The target is a MIP18 family-like domain-containing protein from Verrucomicrobiota: MNPIETECWEELKCVYDPEIPVNIVDLGLVYAVEAETIEKGAIDITVTMTLTHPGCTMGPYIMAQAKDRLSAIPDVKNVTMELVWDPPWTQERLSEAGKMQLGLL

The starting design is an 89-residue helical minibinder: SEEELEREFEELKREIMRRLEEIIRELEEIDGEEARRLYRILRLTAEIWLELFETMRNHPELQSEFFEHLEEQIEEYRRELEEIRRRRR

Computed backbone of the complex, before any changes:
Amino acid sequence: MNPIETECWEELKCVYDPEIPVNIVDLGLVYAVEAETIEKGAIDITVTMTLTHPGCTMGPYIMAQAKDRLSAIPDVKNVTMELVWDPPWTQERLSEAGKMQLGLL
Amino acid sequence: SEEELEREFEELKREIMRRLEEIIRELEEIDGEEARRLYRILRLTAEIWLELFETMRNHPELQSEFFEHLEEQIEEYRRELEEIRRRRR
Repeated sequence: MNPIETECWEELKCVYDPEIPVNIVDLGLVYAVEAETIEKGAIDITVTMTLTHPGCTMGPYIMAQAKDRLSAIPDVKNVTMELVWDPPWTQERLSEAGKMQLGLL
Repeated sequence: SEEELEREFEELKREIMRRLEEIIRELEEIDGEEARRLYRILRLTAEIWLELFETMRNHPELQSEFFEHLEEQIEEYRRELEEIRRRRR
């Protein structure tokens, strides 16, 4: 994983789901992060993620926060947030840290 | 004006946070595993909402729905608190 993608994953760990108060990485919502260096060292980022269920009303705010954080990374020019529903999220996608946060262990 | 919009945003934020904090304080006085779990969740929720308010300052097109959805969440938490109280009495 290149250094910019590593930084993106770290920034996304600061973004929390307000309904299930675990960061979106440990919750397993982030499926992919792709950073592409384009002309003159500018960087385009694409984040592929989902939500815990299609009725989640907080999705736009989560994605806005993620986009803002990644856009603040030096040299980042564009951030694209891609919301997907396939594969659907399941509780098995929670990390060990996420499970501990919610008292599931 | 921008000043009027910012004042309205701060008033709405203050009121939303007051209502959430009230639920948290009420939970703190209730014994039981259910109350303790919800208390822990809402303490985290409060911090998460504060960060989302800061994000929403940069996204005025989302603000109205955001506050509406937070209101709905508060009503849901209030109902959950009252259900916990009913089961304990």

The site combines a target loop carrying Y16, P18, E19 and P21 with a helix carrying M58, Y61, A64, Q65 and D68. The binder's second helix lies across both, while its third gathers around the target's Y61. All structures and binding outcomes here come from computation, not measurement.

Each candidate is made from the parent, the best design at that point. Swapped residues always belong to the binder, and the residues they touch belong to the target.

The first candidate combines T45->V, E51->D and E76->R. T45 grazes P18 and P21, E51 hardly reaches target Q65, and E76 has no lasting contact. Computed binding goes up, and this becomes the parent. V45 rests against P21, D51 hydrogen-bonds to target Q65, and R76 only brushes E19. Nonpolar contact with proline and a shorter, less mobile acid could both contribute.

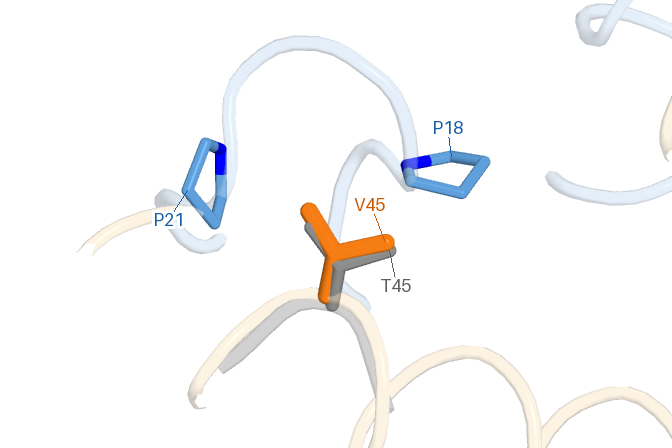
T45->V beside target P18 and P21, with the old side chain gray, the new one orange and target residues blue. Only one of the repeated predictions is pictured each time, with dashes for its possible hydrogen bonds; the text counts only contacts that most of the models share.

Next come T55->S, F66->R and Q73->M. T55 touches A64 and hydrogen-bonds to target Q65, F66 lies against M58 and Y61, and Q73 hydrogen-bonds to E19. The modelled interaction gets far weaker, so the parent stays. No reliable pose emerges, though placing a charge in a hydrophobic contact is a plausible cause.

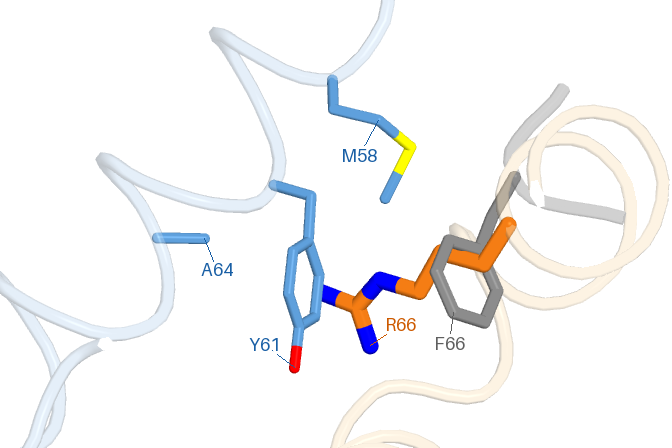
F66->R with target M58, Y61 and A64.

I41->R, I48->M and L62->K alter three nonpolar contacts: I41 with P21, I48 with Y16, P18 and P21, and L62 with Y61. Computed binding goes down, and the swaps are dropped. All three keep their partners, and R41 adds a hydrogen bond to the E19 backbone. However, the binder's D51 and E65 lose their hydrogen bonds, which may outweigh that gain.

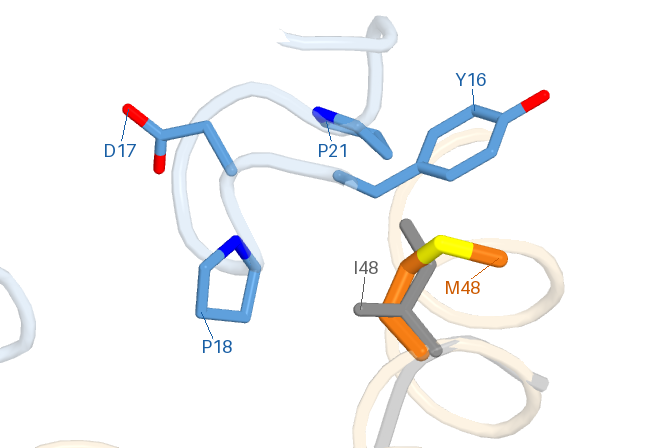
I48->M with target Y16, P18 and P21.

Another candidate carries L44->H, V45->G and L52->F. L44 and V45 both touch P21, while L52 sits among target P18, Y61 and Q65. Computed binding is about level, and the parent is kept. H44 adds Y16 and a hydrogen bond to the P21 backbone, F52 reaches Y16 and I62, and G45 loses contact. The gains and losses may cancel.

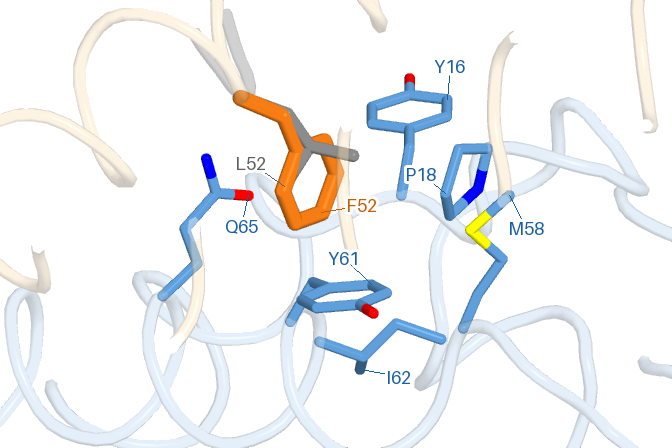
L52->F among target Y16, P18, Y61, I62 and Q65.

In I48->V, E65->Q and H69->D, the old isoleucine covers Y16, P18 and P21, E65 bonds to Y61 through its backbone, and H69 touches and hydrogen-bonds to both T57 and Y61. The modelled interaction gets stronger, and all three swaps are carried forward. The binder's V48 and Q65 retain the old contacts, while D69 keeps Y61 and releases T57. Its W49 now meets P18, and its L70 replaces F66 against M58. A carboxylate should suit the tyrosine hydroxyl, and the helices may settle better, but no swap is isolated.

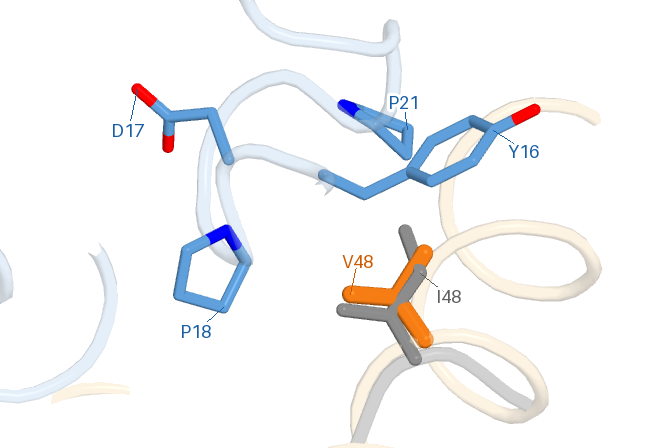
I48->V beside target Y16, P18 and P21.

The new parent receives L5->E, Q65->E and Q73->R. L5 has no steady partner, binder Q65 uses its backbone to bond to Y61, and Q73 touches E19. Little changes in computed binding, so the parent remains. R73 forms a salt bridge with E19, perhaps too exposed to water to be worth much. E65 keeps the backbone bond, which needs no particular side chain.

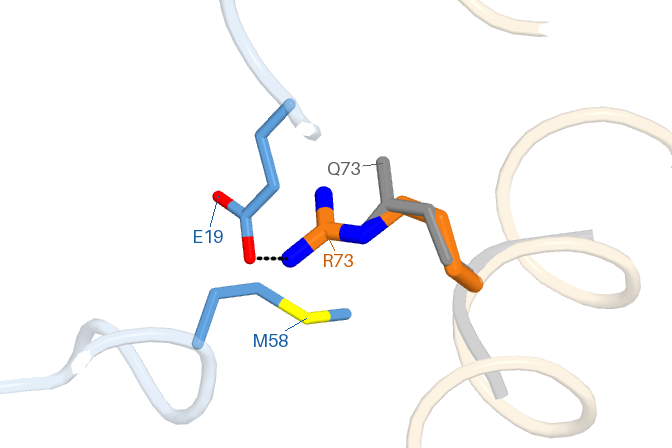
Q73->R with target E19 and M58.

V48->S, M56->R and Y77->E follow. V48 covers Y16, P18 and P21, M56 leans on Y61, and Y77 skims P18 and E19. Computed binding goes down sharply, and the candidate is set aside. The binder sits differently, with S48 at P60, E77 at Y61 and R56 grazing G55 and T57. Making two hydrophobic contacts polar probably undermines the original arrangement.

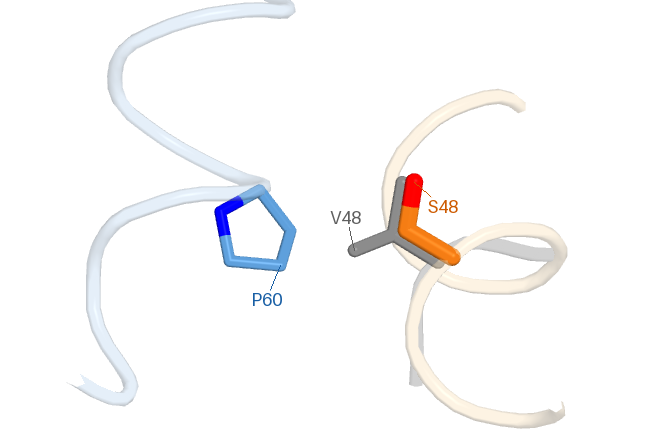
V48->S near target P60, with the old binder overlaid on the candidate's pose.

V48->I, D51->E and D69->H restore three starting residues. V48 sits on the target loop, D51 hydrogen-bonds to target Q65, and D69 to Y61. The modelled interaction gets weaker, leaving the parent in place. I48 keeps the same partners and H69 regains T57, but E51 loses its hydrogen bond. The binder's W49 also loses its packing and hydrogen bond with P18. The short aspartates may allow a better fit.

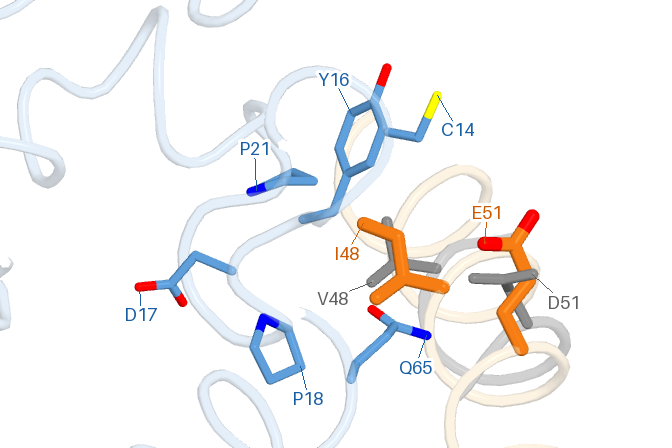
V48->I and D51->E with target Y16, P18, P21 and Q65.

The next set is W49->F, L62->M and Y77->H. W49 touches P18 and bonds to its backbone, L62 meets Y61, and Y77 brushes the target loop. Computed binding holds roughly steady, and the parent stands. F49 retains the packing without the bond, M62 spreads over P60, Y61 and A64, and H77 has no steady partner. New interactions, including binder Q73 bonding to P18 and R76 pairing with E19, may compensate for the losses.

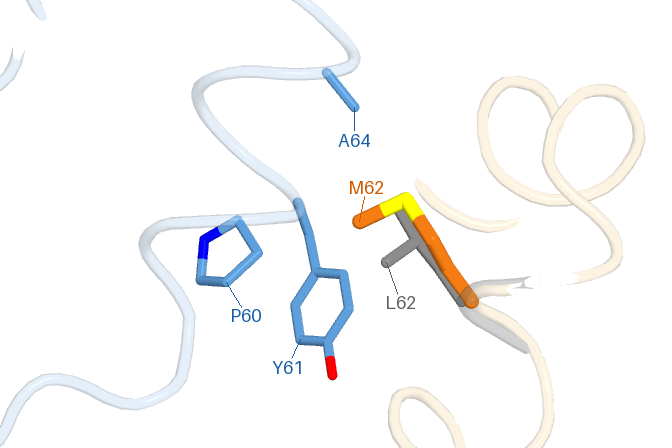
L62->M against target P60, Y61 and A64.

With R37->K, L62->E and F66->L, the contacts in play are R37's hydrogen bond to the L102 backbone and those of L62 and F66 with Y61. The modelled interaction gets much weaker, and none of the swaps is kept. L66 still holds Y61, but E62 scarcely meets it, K37 only grazes G103, and binder D51 loses its bond. A charge beside the aromatic ring and the loss of arginine's reach are both plausible costs.

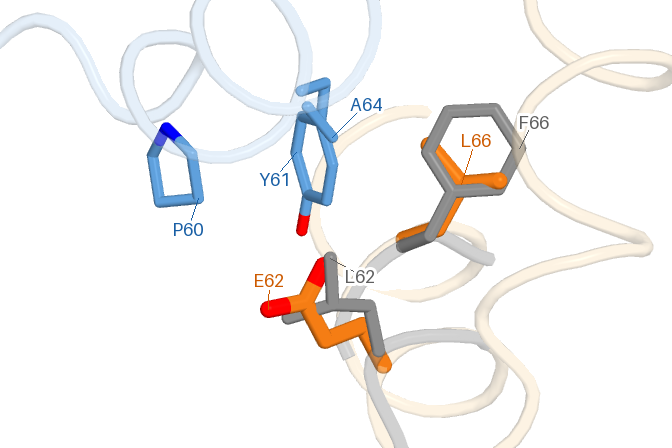
F66->L and L62->E with target P60, Y61 and A64.

I41->V, D51->Q and L62->S change residues that contact target P21, Q65 and Y61, respectively. Computed binding goes down steeply, so the parent is retained. The binder cannot be placed with confidence. Serine would offer Y61 little nonpolar surface, but the other swaps may matter too.

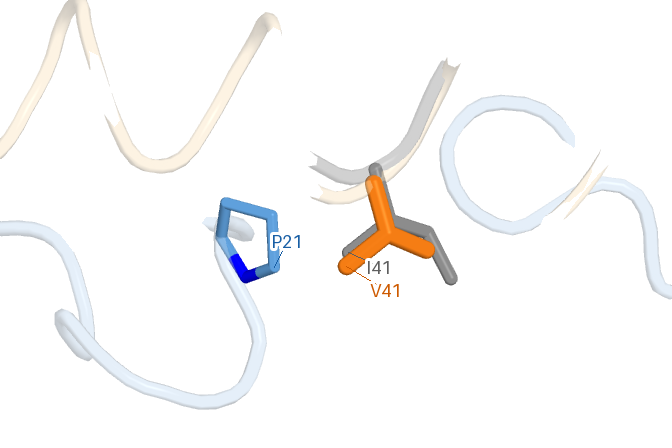
I41->V near target P21, with the candidate overlaid on the parent's pose.

Then come V45->F, F66->L and R76->L. V45 touches P21, F66 holds Y61, and R76 lightly contacts E19. The result is a weaker modelled interaction and no change of parent. F45 spreads along the loop from P18 to P21, L66 keeps Y61, and L76 has no steady contact. The binder's V48 loses both prolines and its W49 stops packing against P18, suggesting that the new ring crowds out its neighbours.

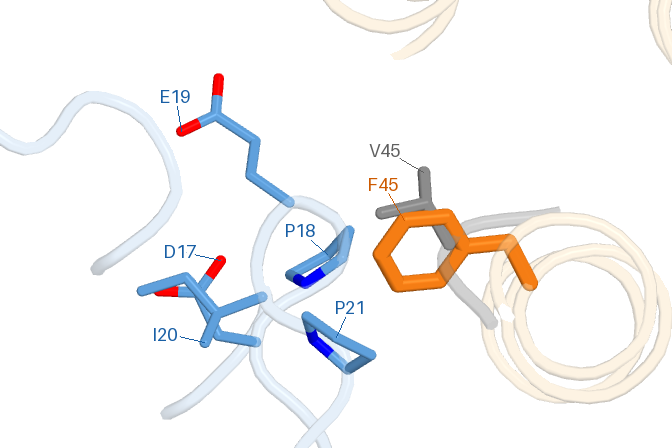
V45->F along target D17, P18, E19, I20 and P21.

A further candidate has L52->Y, H59->R and F66->M. L52 bridges target P18, Y61 and Q65, H59 touches A64 and hydrogen-bonds to D68, and F66 adjoins Y61. Computed binding goes far down, and the swaps are discarded. There is no trustworthy pose to inspect. Phenylalanine was accommodated at binder position 52, so tyrosine's hydroxyl or the accompanying swaps seem likelier causes than ring size.

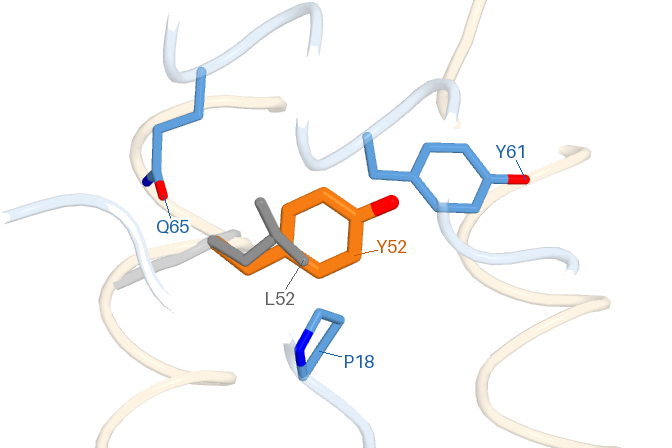
L52->Y with target P18, Y61 and Q65, overlaid on the parent's pose.

V45->I, V48->L and T55->Y enlarge two valines that touch P21 and a threonine bonded to target Q65. The modelled interaction gets far weaker, and the parent carries on. I45 and L48 now lie at P60, Y55 meets P54 and G55, and binder D51 loses its bond. The added bulk, perhaps chiefly tyrosine's, seems to displace the helix.

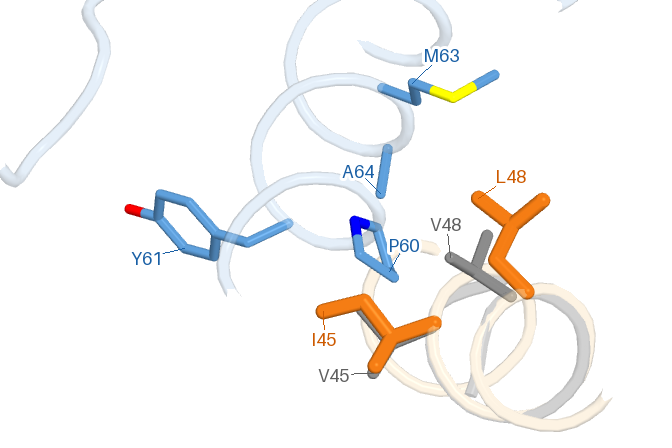
V48->L and V45->I near target P60, Y61 and A64, with the old binder overlaid on the candidate's pose.

V45->R, T55->V and H59->R replace a contact with P21 and hydrogen bonds to target Q65 and D68. Computed binding goes down by a wide margin, and these swaps are left behind. Without a dependable pose the cause is uncertain, though valine lacks threonine's hydroxyl and either arginine may be too large.

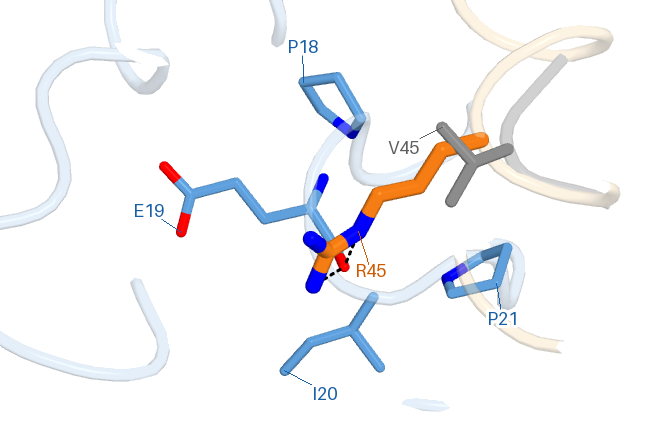
V45->R beside target P18, E19, I20 and P21.

In V48->I, Q73->R and R88->A, V48 covers the target loop, Q73 touches E19, and R88 has no steady partner. The modelled interaction is essentially unchanged, as is the choice of parent. I48 keeps valine's contacts, and R73 touches E19 and M58. Isoleucine therefore looks acceptable, pointing to binder positions 51 or 69 in the earlier triple reversion.

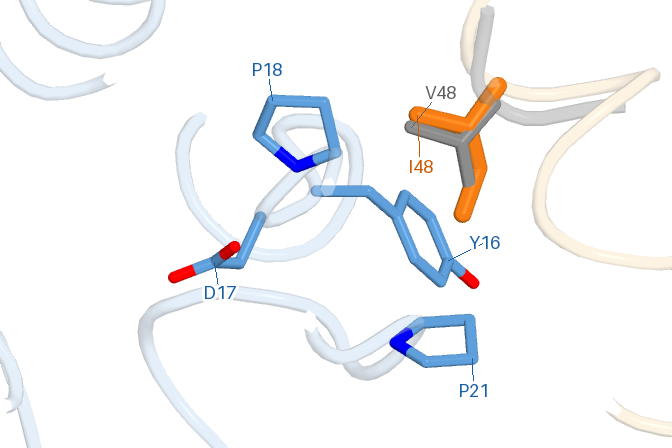
V48->I with target Y16, P18 and P21.

V48->I also appears with L52->A and D69->H. V48 rests on the loop, L52 spans target P18, Y61 and Q65, and D69 bonds to Y61. Computed binding goes down heavily, and the parent stays. I48 keeps its partners, but A52 reaches only Y61 and H69 turns to E19, T57 and M58. The binder's L62 leaves Y61, and its Q65 and F66 lose their backbone bonds to that tyrosine. Removing leucine's bulk probably loosens the centre, with H69 possibly contributing.

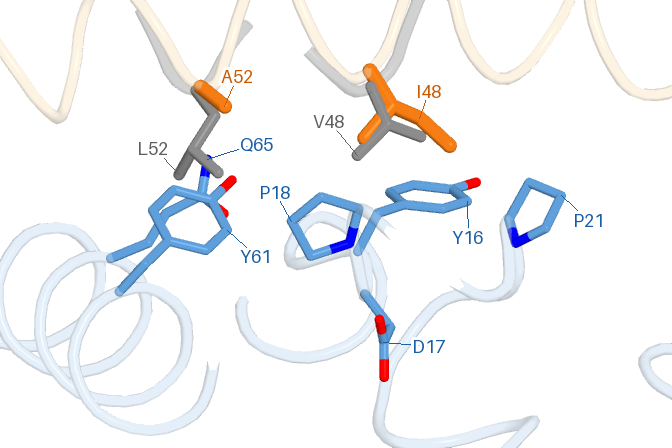
V48->I and L52->A with target Y16, P18, P21, Y61 and Q65.

The best design overall is the fifth candidate, carrying T45->V, I48->V, E51->D, E65->Q, H69->D and E76->R. Its computed binding exceeds the starting design's, and its interface is confidently predicted.

Its sequence is: SEEELEREFEELKREIMRRLEEIIRELEEIDGEEARRLYRILRLVAEVWLDLFETMRNHPELQSQFFEDLEEQIERYRRELEEIRRRRR

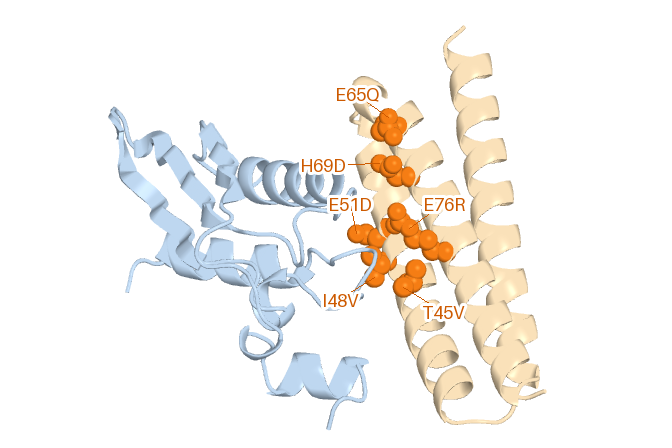
The final complex, with the target pale blue, the binder pale orange and side chains that differ from the start as orange spheres.

The predictions favor a binder that covers the target's Y16, P18 and P21 with moderately sized nonpolar side chains: I41, L44, V45 and valine or isoleucine at 48, beside an aromatic at 49. Leucine, or perhaps phenylalanine, at binder position 52 links that loop to the target helix. The target's Y61 is best surrounded by the binder's hydrophobic M56, F66 and leucine or methionine at 62, with D69 accepting a hydrogen bond. Around this core, the favored design bonds D51 and T55 to target Q65, H59 to target D68, and R37 to the target's L102 backbone.

Because the swaps come in groups, these preferences remain inferences. The predictions argue against polar or charged replacements at binder positions 48, 56, 62 and 66, bulky residues at 45 or 55, and a very small one at 52. Candidates that add a salt bridge to the target's E19 show no net gain in computed binding.